Nanobody designs against a PASTA domain-containing protein from Nocardiaceae

Target sequence: MAGVVVAGAVSFGAAGVAQAGELIRVPNVTGMSVFGATERLSEAGFDNVIASSPDATGLVAGTTPRAGTLADEDTTVILLVPSD

Starting nanobody, numbered sequentially along the chain: QVQLQESGGGLVQAGGSLRLSCAASGRTSSIFAMGWFRQAPGTEREFVAAINTRTVRSYYADSVKGRFTISIDKAKNTVYLQMNSLKPEDTAVYYCAAAVRRGGIYYFSYWGQGTQVTVSS

The predicted pose of the binder on its target:
């Protein structure tokens, strides 16, 4: 995967300067365990992941930001896990 | 361990404002993020807002964007939720929560007892 310097790139994450401003699409992790969802998000480039549940029980019902959202890699993704 | 104490709830008329506080004590250096959730009777607990304690980046549920602001006083280990333009739909028990790492994953593992917010018309 080659790095590309892109002069004049706007908000949509041209692959110019490594790291800064890169936008990544949040993958759909609905129905996964907390462990599986965290691994999928890390593989996509999101390493700041928090489960809304107090522990590993339950299945992910969604995320904030929602699946398909473009967000920078430093974005915290919250796994929405029903508390009941 | 981590202990959380909410304050600032109460009764307010629609269009009004309230500021919630959540003071953390105990092993506060382990806290990765702090946030607010809310629950109205007969509903599931709903995410409201969170703040990363290191980067100070904040995140909001769509239903509160533009009306609520989360902030942190790191020296006091206290987060605040400024709630403006309140609506009757914001009526709920508001819970402070703190996220820590357990087994390589971050969870909102610590919860306060909740503070009631009631917005009357």
């Amino acid at each position: 995967m080659a790095g590309v310097v892109v002069a004049g790139a706007v908000s949509f994450g041209a692959a110019g300067v490594a790291q800064a401003g890169e936008l990544i699409r949040v993958p759909n992790v609905t129905g996964m365990s907390v462990f599986g969802a965290t691994e999928r998000l890390s593989e996509a480039g999101f390493d700041n992941v928090i489960a809304s549940s107090p522990d590993a029980t339950g299945l992910v019902a969604g995320t904030t930001p929602r699946a398909g959202t473009l967000a920078d890699e430093d974005t915290t993704v919250i796994l929405l896990v029903p508390s009941d | 361990q981590v202990q959380l104490q909410e304050s600032g709830g109460g009764l307010v008329q629609a269009g009004g404002s309230l500021r919630l506080s959540c003071a953390a004590s105990g092993r506060t250096s382990s806290i990765f993020a702090m946030g607010w959730f809310r629950q109205a009777p007969g509903t599931e607990r709903e995410f409201v807002a969170a703040i990363n304690t290191r980067t100070v980046r904040s995140y909001y549920a769509d239903s509160v964007k533009g009306r609520f602001t989360i902030s942190i006083d790191k020296a006091k280990n206290t987060v605040y939720l400024q709630m403006n333009s309140l609506k009757p739909e914001d009526t709920a028990v508001y819970y402070c929560a703190a996220a820590v790492r357990r087994g390589g994953i971050y969870y909102f593992s610590y919860w306060g007892q909740g503070t009631q917010v009631t917005v009357s018309s």

All structures and binding effects described here are computed, and none has been measured.

Design 1. Asn52Glu+Thr53Val, in the nanobody's CDR2, is expected to enhance affinity greatly over the starting sequence. Neither original residue holds a steady contact. Glu52 now hydrogen bonds to target Thr76, while Val53 makes no lasting contact and binder Tyr107 leaves target Asp55 and Ala56. The longer carboxylate side chain plausibly helps by reaching the threonine, though the replacements are not tested separately. This design becomes the parent sequence.

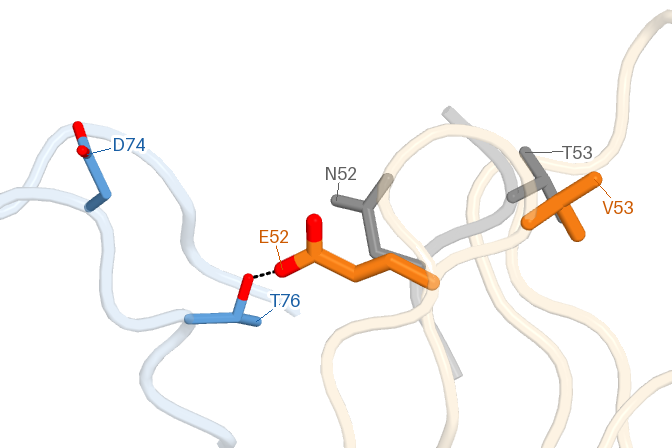
Asn52Glu+Thr53Val with target Asp74 and Thr76, showing old side chains in gray, new ones in orange and target residues in blue. The close-ups each come from a single predicted structure, whose polar contacts are dashed; a bond that most other predictions lack is treated as absent in the text.

Design 2. Glu52Pro+Tyr106Phe is predicted to bind more weakly than the parent sequence. Pro52 only grazes target Thr76, and binder Arg57 stops packing against target Asp74. In CDR3, Phe106 keeps the tyrosine's packing on target Ile50 and backbone bond to Ala51, and neighboring residues gain contacts at target positions 54 to 56. The lost Glu52 hydrogen bond is a likely cost, and both replacements are dropped.

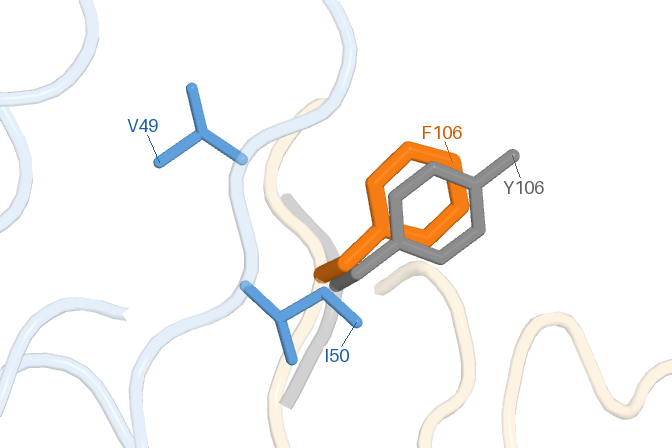
Tyr106Phe with target Val49 and Ile50.

Design 3. Arg57Ser is expected to reduce affinity sharply, and no reliable complex is modelled. In the parent sequence, this CDR2 arginine forms a salt bridge with target Asp72 and lies against Asp74. Serine has neither the charge nor the reach for this acidic loop, which probably explains the result. Arg57 stays.

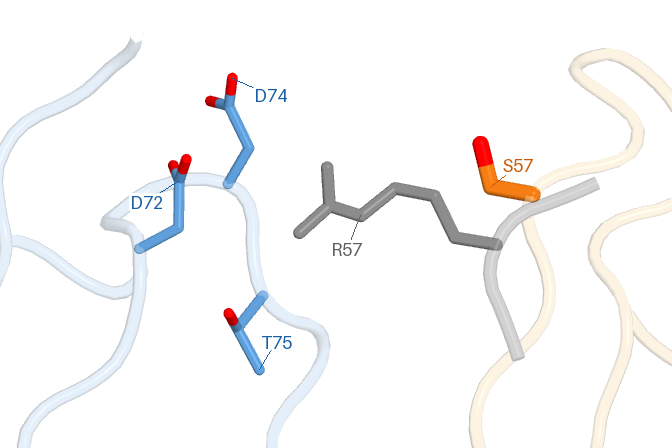
Arg57Ser with target Asp72, Asp74 and Thr75.

Design 4. With Glu52Asn+Ile105Leu, the nanobody is predicted to bind much more weakly. Asn52 gives up the hydrogen bond to target Thr76. In CDR3, Leu105 packs against target Phe35 and Thr38, where isoleucine meets Val34 and Phe35. Either the shorter polar residue or the altered hydrophobic branching could be responsible, and neither is kept.

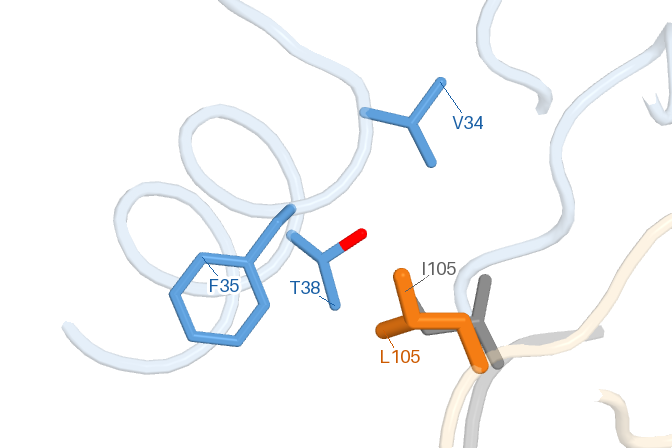
Ile105Leu with target Val34, Phe35 and Thr38.

Design 5. Thr55Ser+Ser58Thr is expected to enhance affinity. Neither CDR2 position steadily touches the target before or after. Nearby, binder Arg57 gains a hydrogen bond to target Thr75 as binder Tyr59 stops packing on it. Removing one methyl group and adding another may adjust the loop's shape, but the contacts offer no direct explanation. Both replacements join the parent sequence.

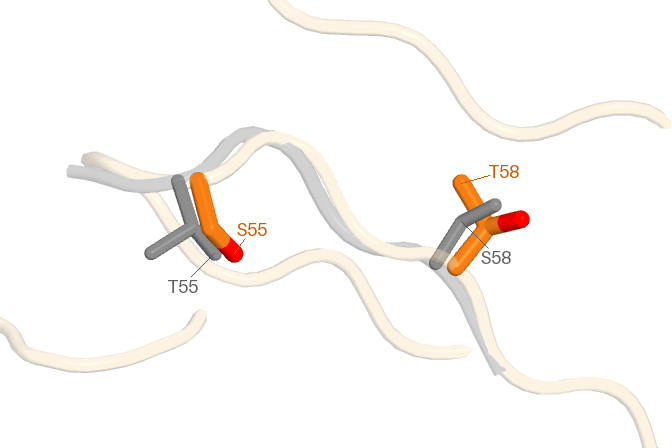
Thr55Ser+Ser58Thr, with no target residue near enough to draw.

Design 6. Phe108Pro is predicted to bind far more weakly, with no dependable binding pose. This CDR3 phenylalanine packs against target Ile50 and Ser52 and shares a backbone hydrogen bond with Ala51, in a target strand. Proline removes the aromatic ring and the backbone NH, so it may disrupt both packing and strand pairing. The parent sequence is unchanged.

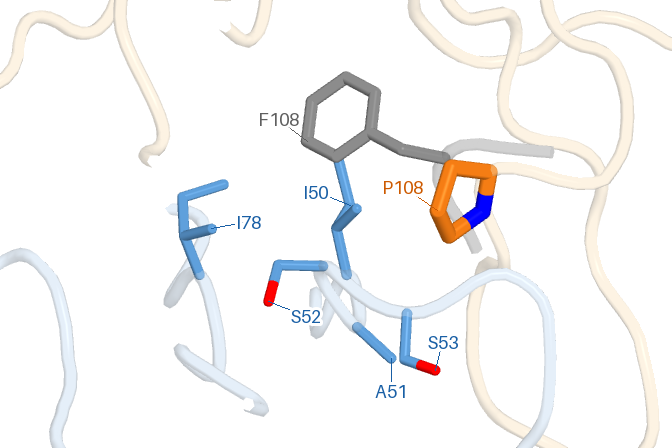
Phe108Pro with target Ile50, Ala51, Ser52, Ser53 and Ile78.

Design 7. Ala50Tyr+Phe108Leu is expected to reduce affinity greatly, leaving the binding pose uncertain. Binder Ala50, in CDR2, just brushes target Ile78, and a tyrosine may not fit there. Leu108 remains hydrophobic but lacks the flat ring that rests on target Ile50 and Ser52. The two effects cannot be separated, and both are discarded.

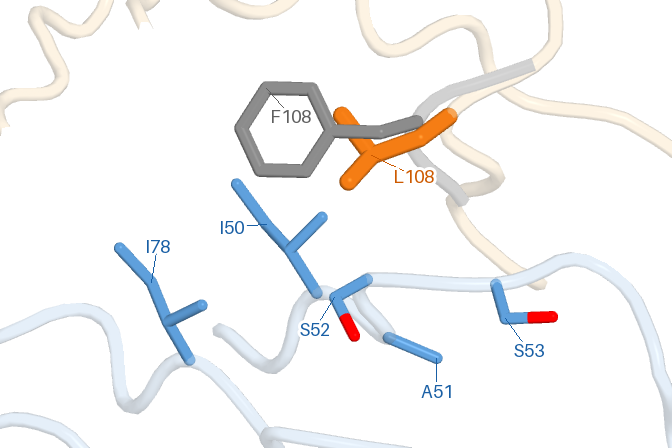
Phe108Leu, laid onto the earlier design's pose, with target Ile50, Ala51, Ser52 and Ile78.

Design 8. The Tyr59Glu+Ile105Met variant is predicted to bind much more weakly. Tyr59, in CDR2, packs on target Thr76 and hydrogen bonds to it, including to its backbone; Glu59 instead contacts Pro65. Met105 retains target Val34 and Phe35 and adds Thr38, while binder Phe108 gains target Ile78. The loss at Thr76 seems the likelier cause, although it is not isolated. Neither replacement is retained.

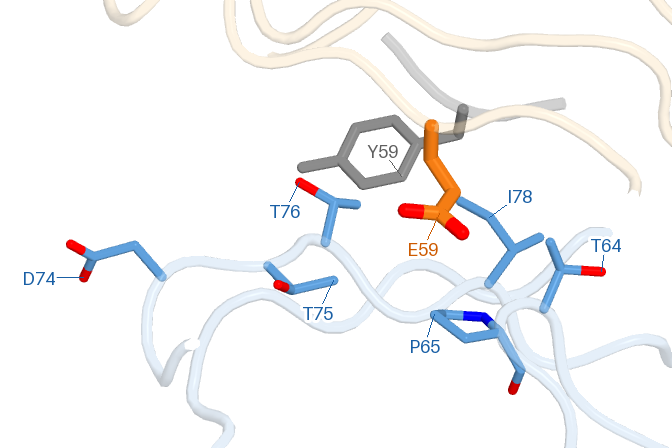
Tyr59Glu with target Thr64, Pro65, Thr76 and Ile78.

Design 9. Gly104Arg, in CDR3, is expected to enhance affinity. Glycine has no steady contact, whereas arginine lies against Thr38 and forms a salt bridge with Glu39 on a target helix. Binder Ile105 moves from target Val34 to Thr38 and Val49, and binder Tyr59 gains target Ile78. Binder Tyr107 also leaves Val34, and Arg57 loses its bond to target Thr75. The benefit could come from the charge pair or from the resettled loop. Arg104 enters the parent sequence.

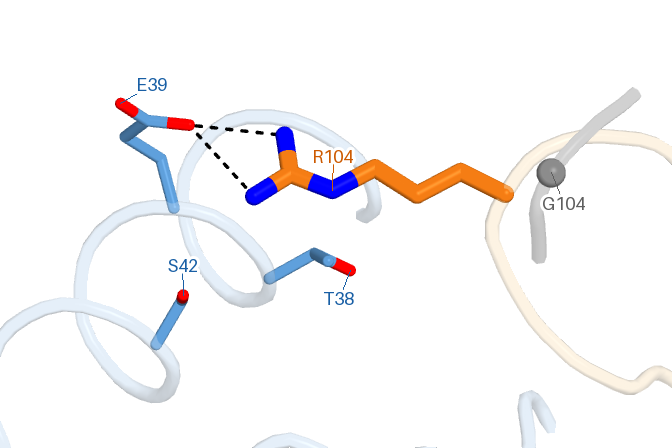
Gly104Arg with target Thr38, Glu39 and Ser42.

Design 10. Tyr59Phe is predicted to bind more weakly. The ring still packs on target Thr76, but the hydrogen bond to that residue's backbone and the contact with Ile78 disappear, and binder Arg57 leaves target Asp74. Only a hydroxyl is removed, suggesting that it both bonds to the target and positions the ring. Tyr59 is kept.

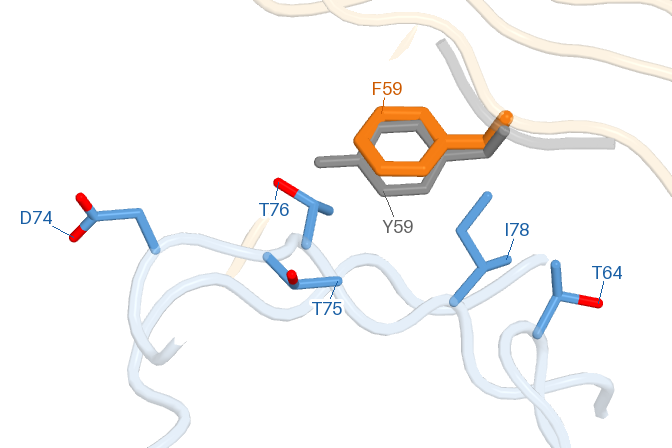
Tyr59Phe with target Asp74, Thr76 and Ile78.

Design 11. For Tyr59Trp+Tyr106Asp, affinity is expected to fall steeply, and the model finds no convincing complex. Tryptophan brings a larger ring without the hydroxyl to target Thr76 and Ile78. Aspartate puts a charge where Tyr106 packs on target Ile50 and pairs with the backbone of Val49 and Ala51. Either could be disruptive, so both tyrosines stay.

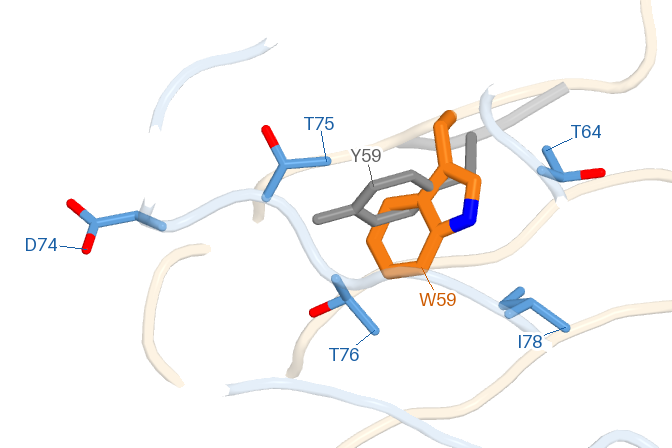
Tyr59Trp with target Thr64, Thr76 and Ile78.

Design 12. Glu52Asn+Ser55Thr is predicted to bind far more weakly. Asn52 only skims target Thr76, and position 55 still has no steady contact. Binder Ile105 and Tyr107 return to target Val34, while the contacts with target Val49 by Ile105 and Ile78 by Tyr59 are lost. As in designs 2 and 4, the decline accompanies removal of Glu52, though always alongside another replacement. The parent sequence stands.

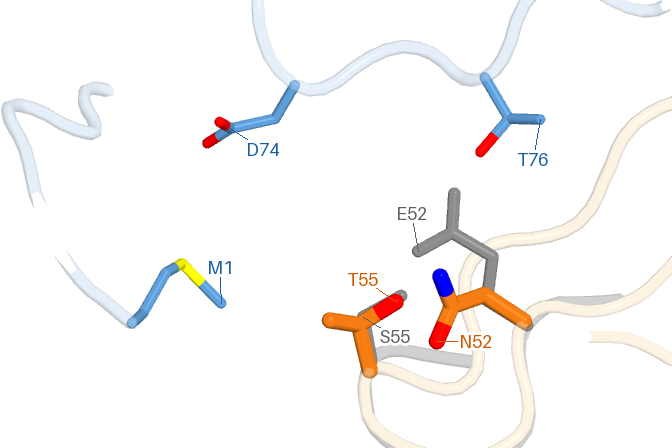
Glu52Asn+Ser55Thr with target Met1, Asp74 and Thr76.

Design 13. Phe108Arg is expected to reduce affinity severely, and no trustworthy pose emerges. Unlike proline, arginine keeps the backbone NH, so pairing potential with target Ala51 appears insufficient by itself. A flexible, charged side chain probably cannot substitute for the ring against target Ile50 and Ser52. Phe108 remains.

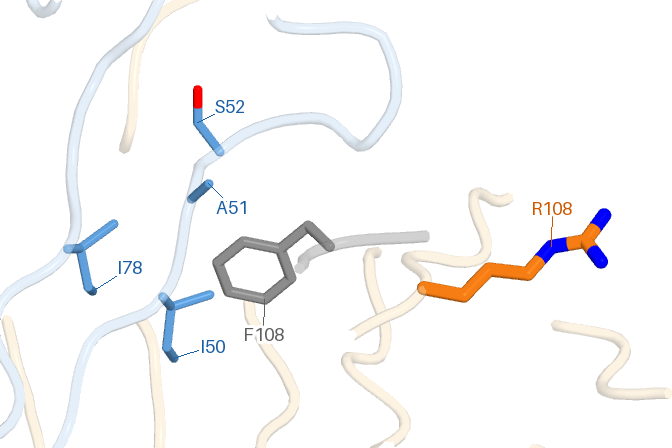
Phe108Arg, laid onto the earlier design's pose, with target Ile50, Ala51, Ser52 and Ile78.

Design 14. Arg104Lys is predicted to bind about as tightly as the parent sequence. Lysine holds neither the packing on target Thr38 nor the salt bridge with Glu39. That bridge therefore seems unlikely to explain the gain in design 9; a general positive charge, or a loop stiffened by replacing glycine, would fit both results. The parent sequence keeps Arg104.

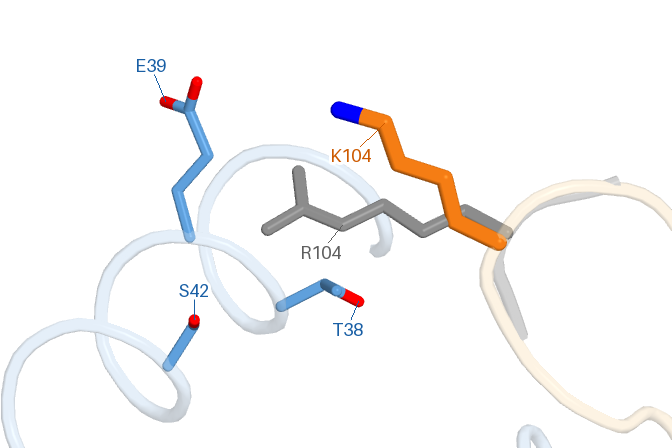
Arg104Lys with target Thr38, Glu39 and Ser42.

Design 15. Phe108Trp is expected to leave affinity essentially unchanged. Tryptophan preserves the packing on target Ile50 and the backbone bond to Ala51. Both it and binder Phe37 lose target Ser52, while binder Phe32 gains target Asn48 and Tyr107 gains target Ser53. The site apparently accepts a larger aromatic ring without rewarding it, and phenylalanine is retained.

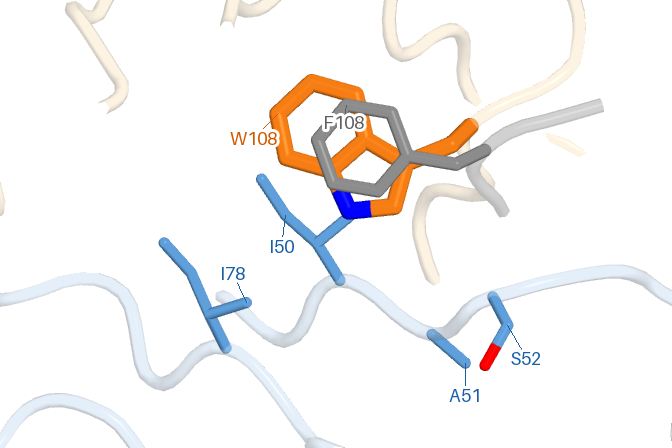
Phe108Trp with target Ile50, Ala51, Ser52 and Ile78.

Design 16. Tyr59Ile+Phe108Asn is predicted to bind much more weakly and cannot be placed reliably on the target. Isoleucine has no side-chain hydrogen bond to offer target Thr76, and asparagine is small and polar beside target Ile50. Earlier single replacements suggest both positions are sensitive, but their shares here are unknown. Neither is adopted.

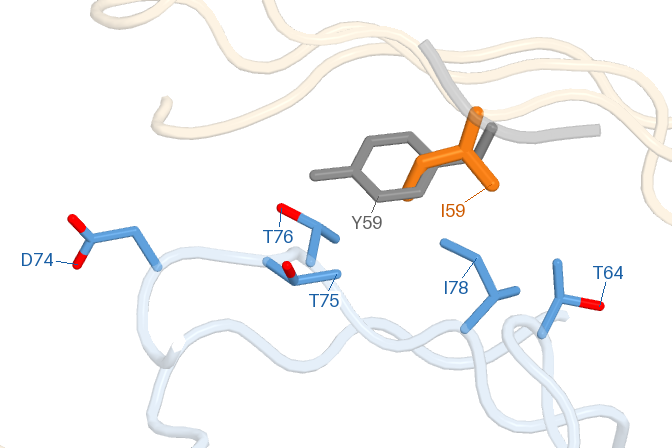
Tyr59Ile with target Thr64, Thr76 and Ile78.

Design 17. A large reduction in affinity is expected from Arg57Tyr+Tyr107Gly, whose pose is also unresolved. Tyr57 cannot form the salt bridge with target Asp72. Gly107 removes the CDR3 ring that packs on target Ala51 and Pro54 and may loosen the loop. Since losing Arg57 alone is damaging in design 3, this says little about position 107. Both are set aside.

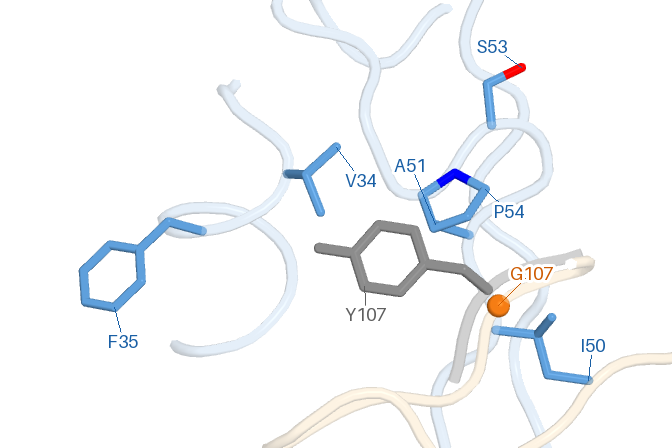
Tyr107Gly with target Val34, Ala51, Ser53 and Pro54.

Design 18. Ile105Tyr+Tyr106Val is predicted to bind far more weakly. Tyr105 keeps target Thr38 but trades Val49 for Phe35. Val106 retains target Ile50 and the backbone bond to Ala51, yet loses the one to Val49. Binder Tyr107 gains target Ser53, and Tyr59 loses target Ile78. Together the replacements may pull CDR3 away from one end of the target strand, and neither is carried forward.

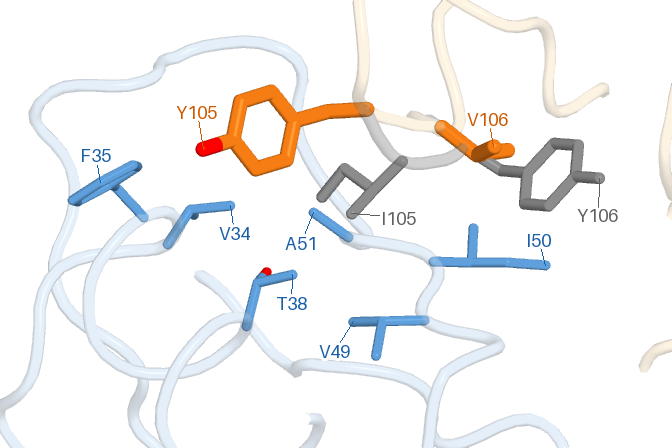
Ile105Tyr+Tyr106Val with target Phe35, Thr38, Val49, Ile50 and Ala51.

Design 19. Tyr59Ser+Tyr107Val is expected to reduce affinity greatly. Ser59 makes only glancing contact with target Thr76 and Ile78, its hydroxyl probably too close to the main chain to replace tyrosine's. Val107 keeps target Ala51 and Pro54 and adds Ser53. Binder Arg57 loses its salt bridge to target Asp72, and Ile105 and Tyr106 both lose target Val49. This widespread loosening cannot be assigned to either replacement, and both are dropped.

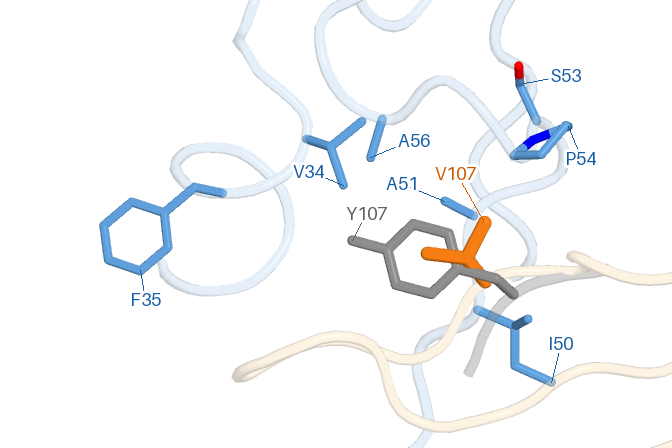
Tyr107Val with target Ala51, Ser53 and Pro54.

The best design overall is design 9, carrying Asn52Glu+Thr53Val+Thr55Ser+Ser58Thr+Gly104Arg. It is predicted to bind much more tightly than the starting nanobody, with a confidently modelled interface.

Final sequence: QVQLQESGGGLVQAGGSLRLSCAASGRTSSIFAMGWFRQAPGTEREFVAAIEVRSVRTYYADSVKGRFTISIDKAKNTVYLQMNSLKPEDTAVYYCAAAVRRGRIYYFSYWGQGTQVTVSS

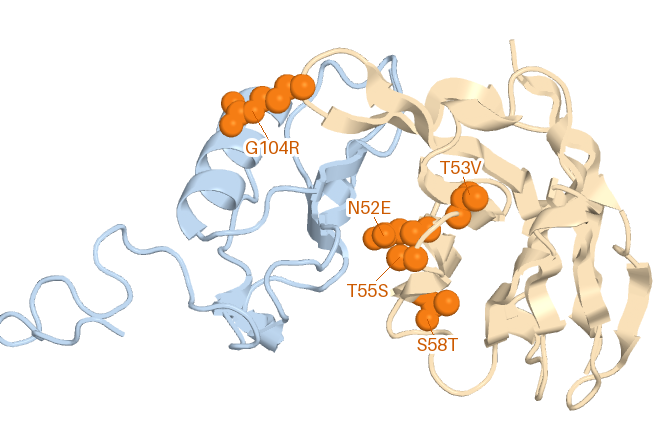
The final complex, with the target in pale blue, the binder in pale orange and side chains that differ from the start as orange spheres.

The predictions favor a binder whose CDR3 pairs with the target backbone at Val49 and Ala51, through binder positions 106 and 108, and covers target Ile50. Position 108 appears to need an aromatic ring, either phenylalanine or tryptophan. Ile105, Tyr106 and Tyr107 supply the surrounding packing, though they are varied only in pairs of replacements. At 104, arginine is favored over glycine and lysine serves equally well, so a fixed salt bridge to target Glu39 seems optional.

In CDR2, the predictions favor Arg57 against target Asp72 and Asp74, and Tyr59 with its hydroxyl at target Thr76. Glu52 also bonds to Thr76, with less direct evidence for its value. Framework Phe37, Arg45, Phe47 and Asp62 contact target Ser52, Ser83, Ile78 and Arg66, respectively, but are untested. The replacements to avoid are those that remove the charge at 57, the hydroxyl-bearing ring at 59 or the aromatic ring at 108, and probably those that shorten Glu52.